Engineer: What surface of the target does this antibody Fv cover?

Analyst: A patch of loops and neighbouring helices on a cyclase from Thermococcaceae. All structures and outcomes here are a model's predictions, not laboratory measurements.

Engineer: These are the sequences, numbered sequentially along each chain rather than by an antibody scheme.

Target: MKLVDLSMSLSKETPTYPGDPKVEIKPWASIGKDGYYMNALSFGEHSGTHVDAPAHFIKSGATIEEVPLERFMGNALVIDVSNLPPKAEITRGVLLDKLGGREVKDKIVLIYTGYSKKAKSEEWRGLSRDGAELLVELSIKAVGIDAPSIDHDFEAHKALLANKVLIFENLINLEKLIGKEFTFIAFPLKIKNGSGSPVRAVAILED

Starting design: VH: QVQLQESGPGLVEPSGTLSLTCAVSGGPMIDGYFWTWVRQTPGTGLEWIGEIANNESTNYNPSLKSRVTISVDKSKNQFSLKLSSVIAADTAAYYCARGHARQLYIDYWGQGTLVTVSS VL: DIQMTQSPSSLSASVGDRVSITCRASQNIYENLNWYQQKPGKAPKLLINAASDLQSGVPSRVSGSGSGTDFTLTISSLQSEDFATYYCQQSRNRLYTFGQGTKVEIK

Predicted starting complex, target first:
């Protein structure tokens, strides 16, 4: 059994969507002064590597604590779209081409754009609405991406979450998994009435 | 209950810098919103200038981007607009406003202030 | 760059009339359309967001519909306070574009 960590560090430097709460990690206690070490944390539910629950965009959608646990794990694979031009949308046609007839029903589909390997960039490829609708038609369990957001205009968010397809964002190390099938696991904090949560996302590779 | 009020000079010389401040009252400048500038003329109608979040992230109208600076000061509950190298076409009523960061509508508007560019 | 075209540019109507104002986007904006009312000397007032979601305090005689490229604002029974200029605004991809306005005047 080999584990690959798919999570970014959560720090004061973690980028957030403009208008969202910043990530704050403030010293609370130190061993030298207080006899124990602790920080106080403050952050939005969609900070760093995180999962979106339906409630994020869907009125009366499930909150993060209401989503069944099995939805946060499963057999997964990576789709490599890193060769697309910058800002090119991940369309239905692109997905059909990259899937190549592979069966993805009830699997977690992780999209590698290459964004996670770039030094500070504001450009990433987003999933188009028609691309999101294809993934819903194929009955995938969840989708993930190695970028700050699955899309730029929230239309893919709405299409996926309305159909209870969870969204994992800000994944890293997806390039290490291209061509492999593996188990993906990313459980949220049990946040009452939450719209999402930071997660520790991992891939499990069997020897 | 948040209220917004523009202030600044009403007359600016050509090639000068238009400089306005928006005071926010009735509550703090909370997260979840963009602090926004919009202008209006009879000829061009309503034109969005740009916005700034509390974390100082900015987004500007591409047609104005080279001349626009928007700043925020949460400690003073204020945000500001500077438009450099002004021309007669920059004569307009200028509004400060609050926009929703996700749904991108503009719900609270200032009263507007007329800025005239002439010598 | 997404252009917004309103029609008509102006209309004359009487109290009690049903009026409709259309807004056309040059590209698909899904439901990312807002409607504003502006009276002379006043700032615009938000009426509707997301094509059809009525803002709090806006009377139910005001409604919005449409998606994609074609949108309509409807006032089912015009009242004296409804004589104003109406603007649509799109916000897809965080770029805000207003229509040129529709002036609703008393007949």
């Amino acid at each position: 059994m080999k584990l690959v960590d798919l999570s970014m560090s959560l720090s004061k430097e973690t980028p957030t969507y403009p208008g969202d709460p910043k990530v704050e990690i403030k010293p609370w206690a130190s061993i030298g002064k207080d006899g124990y070490y602790m920080n106080a944390l403050s952050f939005g539910e969609h900070s760093g590597t995180h999962v979106d629950a339906p409630a994020h965009f869907i009125k009366s959608g499930a909150t993060i604590e209401e989503v069944p646990l099995e939805r946060f794990m499963g057999n997964a694979l990576v789709i490599d779209v890193s060769n697309l031009p910058p800002k090119a949308e991940i369309t239905r046609g692109v997905l059909l081409d990259k899937l190549g007839g592979r069966e993805v029903k009830d699997k977690i589909v992780l999209i590698y754009t290459g964004y996670s390997k770039k030094a500070k960039s504001e450009e990433w490829r987003g999933l188009s609405r028609d691309g999101a609708e294809l993934l819903v038609e194929l009955s995938i369990k969840a989708v993930g991406i190695d970028a700050p957001s699955i899309d730029h205009d929230f239309e893919a968010h709405k299409a996926l979450l309305a159909n209870k397809v969870l969204i994992f964002e800000n994944l890293i190390n997806l390039e290490k998994l291209i061509g492999k099938e593996f188990t993906f696991i990313a459980f949220p904090l049990k946040i009452k009435n939450g719209s999402g949560s930071p997660v520790r996302a991992v891939a499990i590779l069997e020897d | 209950q948040v209220q917004l009020q523009e202030s600044g000079p009403g007359l600016v010389e050509p090639s000068g810098t238009l400089s306005l401040t928006c005071a926010v009252s009735g509550g703090p400048m909370i997260d979840g919103y963009f602090w926004t500038w919009v202008r209006q003329t009879p000829g061009t109608g309503l034109e969005w200038i740009g916005e700034i979040a509390n974390n100082e992230s900015t987004n500007y109208n591409p047609s104005l981007k080279s001349r626009v600076t928007i700043s925020v000061d949460k400690s003073k509950n204020q945000f500001s607009l500077k438009l450099s190298s002004v021309i007669a076409a920059d004569t307009a009523a200028y509004y400060c406003a609050r926009g929703h960061a996700r749904q991108l509508y503009i719900d609270y508007w200032g009263q507007g202030t007329l800025v005239t560019v002439s010598s | 760059d997404i252009q917004m075209t309103q029609s008509p540019s102006s209309l004359s109507a009487s109290v009690g009339d049903r009026v409709s104002i259309t807004c056309r986007a040059s590209q698909n904006i899904y439901e990312n359309l807002n409607w504003y009312q502006q009276k002379p000397g006043k700032a615009p007032k938000l009426l509707i967001n997301a094509a059809s979601d009525l803002q709090s305090g806006v009377p139910s005689r005001v409604s919005g519909s449409g998606s994609g490229t074609d949108f309509t604002l409807t006032i089912s029974s015009l009242q004296s306070e409804d004589f104003a200029t109406y603007y649509c605004q799109q916000s897809r991809n965080r770029l805000y574009t207003f229509g040129q306005g529709t002036k609703v005047e008393i007949k």

Where does the binder sit?

Analyst: The heavy chain covers the target loop from Y17 to D20, while the light chain meets target R129, D153 and E155. Each variant is built on the running best and compared with it.

Engineer: What does light R94F do?

Analyst: This CDR-L3 arginine only grazes target Y17 and P18. With phenylalanine, predicted affinity is far lower, and the model cannot place the binder confidently. Such faint contacts don't explain so large a loss.

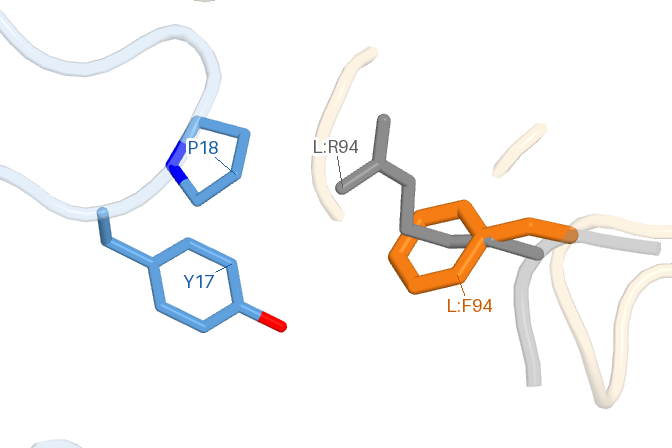
Light R94F beside target Y17 and P18, with the old side chain gray, the new one orange and target residues blue. Dashes in these pictures mark polar contacts in a single prediction; the text counts only contacts that most of the models share.

Engineer: And heavy R102V?

Analyst: R102, in CDR-H3, lies against target Y17 and forms a salt bridge with D20. The variant ranks far worse, with no reliable binding pose. A short, neutral valine probably lacks both the reach and the charge for that double job.

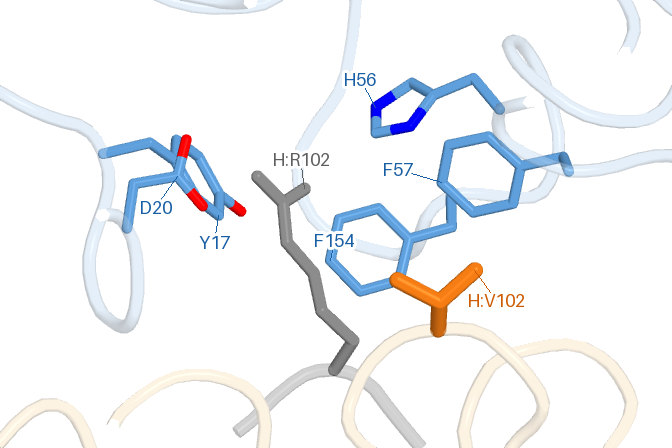
Heavy R102V with target Y17, D20, H56, F57 and F154.

Engineer: What about heavy P28S/A101S?

Analyst: P28, in CDR-H1, has no lasting target contact, and A101, in CDR-H3, hydrogen-bonds through its backbone to target Y17. The modelled interface improves, making this the running best. S101 keeps that bond, S28 stays clear of the target, and heavy R102 now also rests on target F154. The loops may settle differently, but neither substitution can be credited alone.

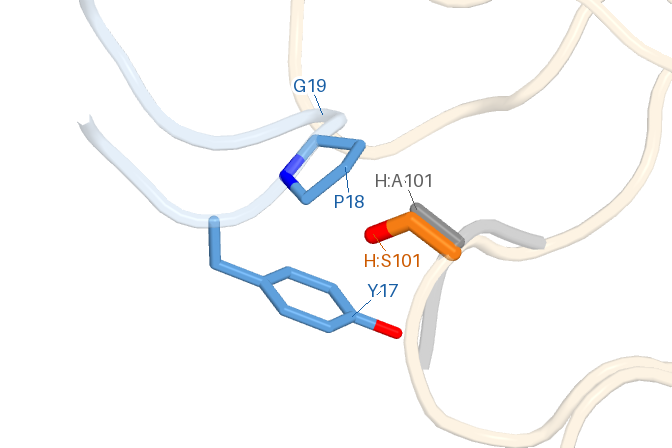
Heavy A101S near target Y17, P18 and G19.

Engineer: How does light R94I fare?

Analyst: It replaces the same arginine at the fringe of target Y17 and P18. The variant is much less likely to bind, by the model, which again finds no convincing pose. Aromatic and branched hydrophobic replacements both lose, suggesting that arginine's charge or flexibility matters here.

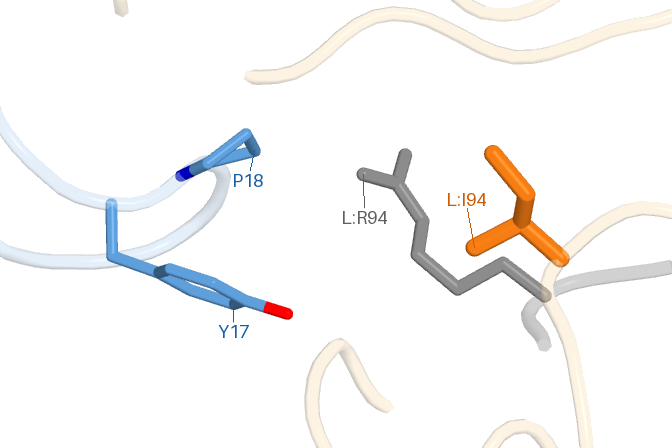
Light R94I beside target Y17 and P18.

Engineer: And light N32R/N93L?

Analyst: N32, in CDR-L1, hydrogen-bonds to target E155, while N93, in CDR-L3, brushes H152 and D153. The pair ranks worse. R32 forms a salt bridge with E155, leans on D153 and bonds to its backbone, but approaches the positive target K158. L93 touches target E89 and makes a backbone hydrogen bond to D153, against which light R92 now packs. Repulsion from K158 may offset these gains, though either substitution could be responsible.

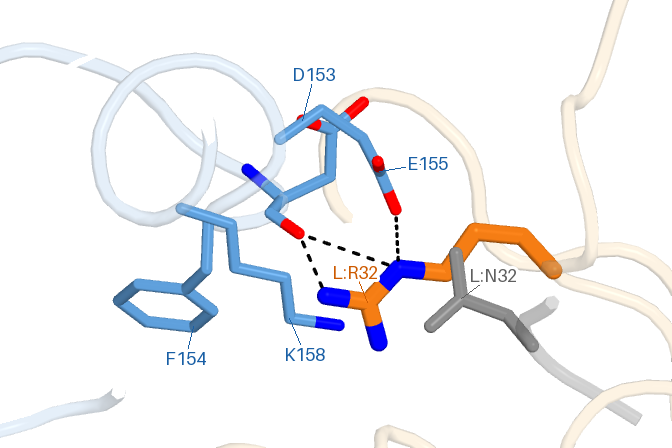
Light N32R among target D153, F154, E155 and K158.

Engineer: What happens with heavy A53S?

Analyst: This CDR-H2 alanine sits against target P18. The modelled interface deteriorates sharply. Serine still touches P18, and heavy N55 gains a hydrogen bond to target T16 and contact with K22. The contacts show no loss, but a hydroxyl may be poorly accommodated against the nonpolar proline ring.

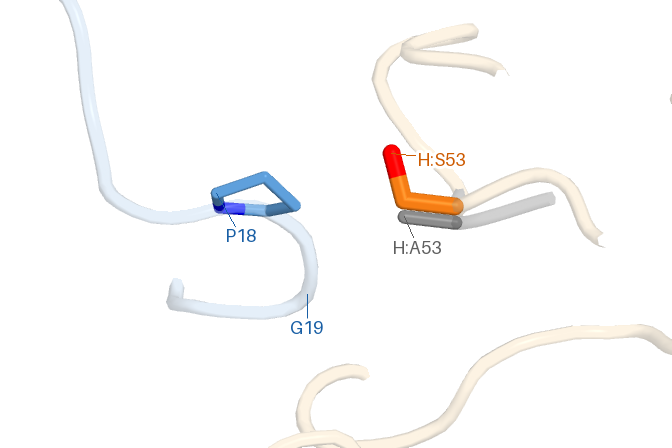
Heavy A53S next to target P18 and G19.

Engineer: And heavy D31S?

Analyst: D31, in CDR-H1, rests against target D20, one acid beside another. Predicted affinity is much lower with serine. That contact persists and light R92 gains packing on target D153, so the contacts leave the drop unexplained.

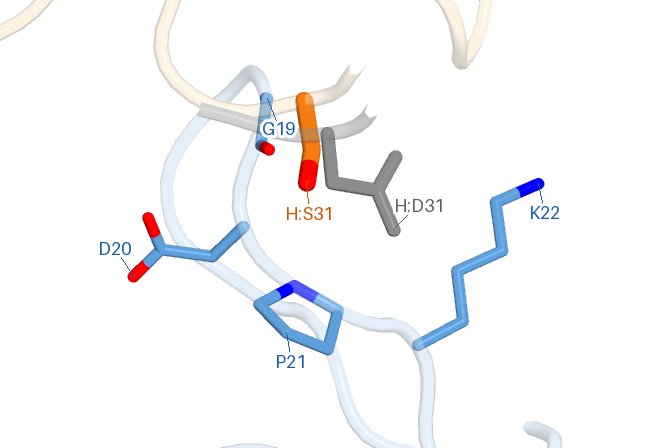
Heavy D31S with target G19, D20, P21 and K22.

Engineer: What does heavy N55Q do?

Analyst: N55, in CDR-H2, skims target T16, P18 and K22. The variant ranks about level, so asparagine stays. The longer glutamine hydrogen-bonds to the backbone of Y17 and lies against P18, suggesting that either amide suits this spot.

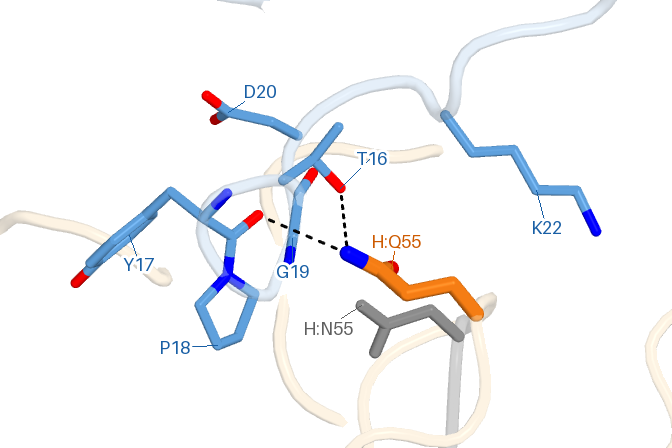
Heavy N55Q along the target loop from T16 to K22.

Engineer: How about heavy M29I?

Analyst: M29, in CDR-H1, makes no consistent target contact. Predicted affinity is higher, and the substitution is carried forward. Isoleucine is also out of contact, but heavy N54 now lies on target G19 and hydrogen-bonds to the backbones of G19 and D20. Meanwhile, heavy G32 loses its bond to G19, S101 its bond to Y17, and S57 its packing on P18. The branched side chain plausibly reshapes the binder's loops from behind.

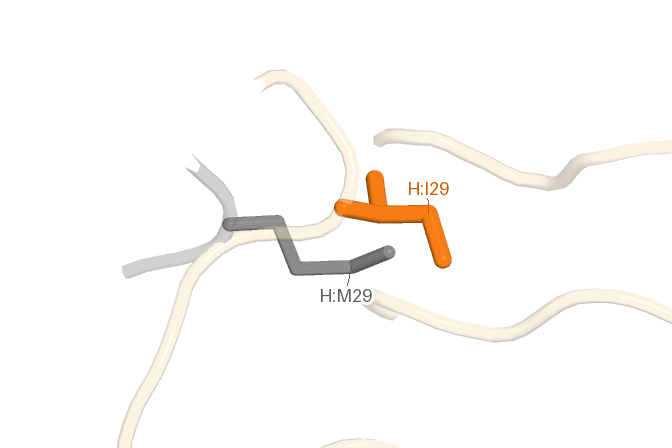
Heavy M29I, with no target residue near enough to draw.

Engineer: And heavy Y105L?

Analyst: This CDR-H3 tyrosine has no stable contact with the target. The variant is more likely to bind, by the model, and becomes the running best. Leucine makes no such contact either, so any benefit is presumably indirect, perhaps through the loop's shape.

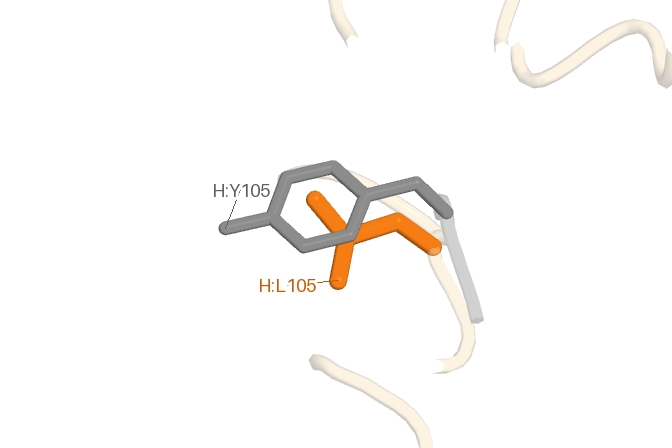
Heavy Y105L, with no target residue within drawing range.

Engineer: What about heavy N54D/light N32R?

Analyst: Heavy N54 holds the backbone of target G19 and D20, and light N32 bonds to target E155. Together the substitutions rank far worse. D54 only grazes G19 and K22, probably because aspartate cannot donate asparagine's hydrogen bonds. R32 again pairs with E155 and bonds to the backbone of D153, close to K158. Light R92 loses its salt bridge with D153, and heavy N55 loses a bond to target T16. New contacts, including a salt bridge from light E31 to target R129, don't compensate. The two substitutions' effects can't be separated.

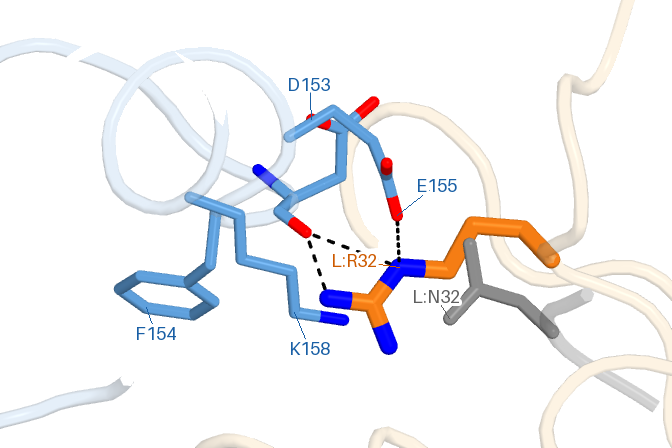
Light N32R with target D153, F154, E155 and K158.

Engineer: And heavy S57W?

Analyst: S57, in CDR-H2, now has only glancing contact with target P18. The modelled interface deteriorates. Tryptophan does pack against the proline, often a favorable pairing, but its bulk may disturb the surrounding fit.

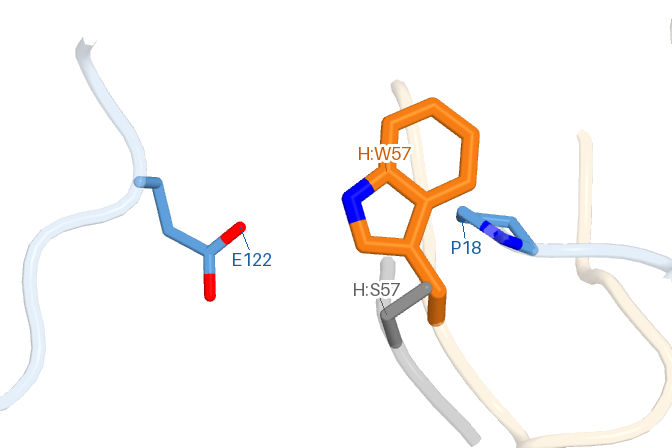
Heavy S57W with target P18 and E122.

Engineer: How does heavy A53V/N55Y fare?

Analyst: A53 rests on target P18, and N55 hydrogen-bonds to the backbone of T16. Predicted affinity is far lower. Valine still meets P18, but tyrosine finds no steady partner, and heavy N54 loses its hold on target G19, although light E31 pairs with target R129. The larger side chains may displace CDR-H2, with neither singled out.

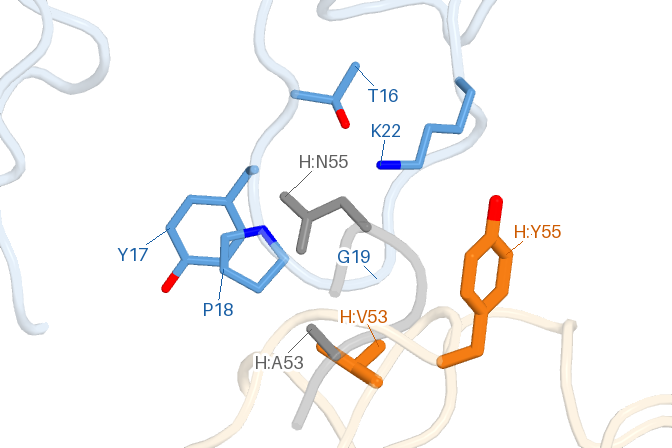
Heavy A53V/N55Y beside target T16, Y17, P18, G19 and K22.

Engineer: And heavy G32Y?

Analyst: This CDR-H1 glycine just brushes target G19. The variant ranks much worse. Tyrosine lies against G19 and P21, yet the loop may need glycine's small size or backbone freedom.

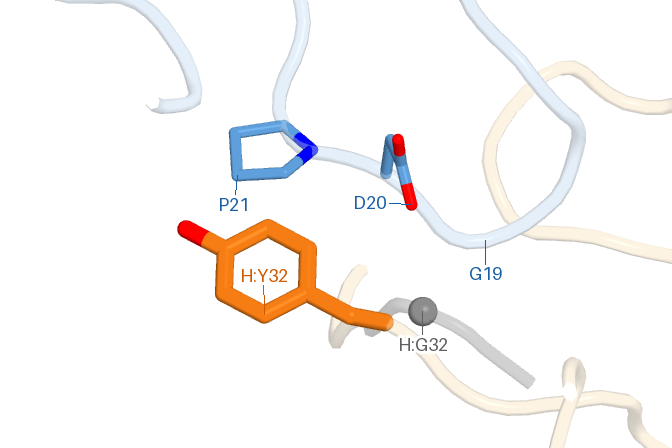
Heavy G32Y against target G19, D20 and P21.

Engineer: Which design is best overall?

Analyst: The one carrying heavy P28S/M29I/A101S/Y105L. It ranks far better than the start, and its predicted interface is confident.

Final design: VH: QVQLQESGPGLVEPSGTLSLTCAVSGGSIIDGYFWTWVRQTPGTGLEWIGEIANNESTNYNPSLKSRVTISVDKSKNQFSLKLSSVIAADTAAYYCARGHSRQLLIDYWGQGTLVTVSS VL: DIQMTQSPSSLSASVGDRVSITCRASQNIYENLNWYQQKPGKAPKLLINAASDLQSGVPSRVSGSGSGTDFTLTISSLQSEDFATYYCQQSRNRLYTFGQGTKVEIK

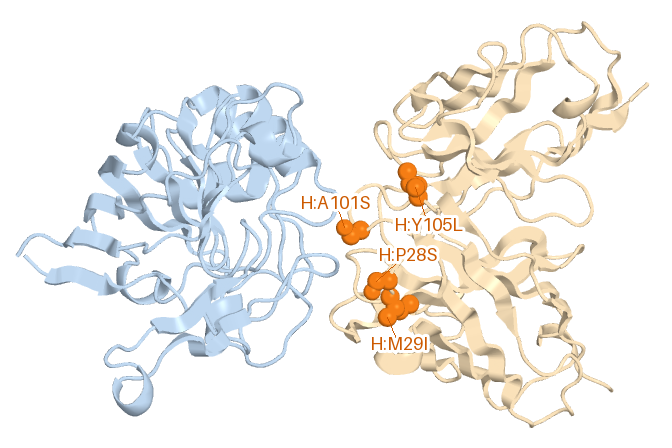
The final complex, with the target pale blue, the binder pale orange and side chains that differ from the start as orange spheres.

Engineer: So what does this target want from a binder?

Analyst: The predictions favor a close fit around the target loop from T16 to D20. Heavy F34 and a small, nonpolar A53 cover P18, the amides of heavy N54 and N55 bond to the loop's backbone, and heavy R102 supplies length and positive charge for Y17, F154 and D20. Light R92 pairs with target D153, a neutral N32 bonds to E155, and Y30 lies on R129 and E155.

They also favor keeping light R94 and heavy D31 and G32, with aliphatic side chains at heavy 29 (isoleucine) and 105 (leucine), away from direct contact. They disfavor bulky aromatics at heavy 32 and 57, hydrophobic replacements for light R94 or heavy R102, and, less certainly, arginine at light 32 near target K158. Extra contacts alone often bring no predicted gain here.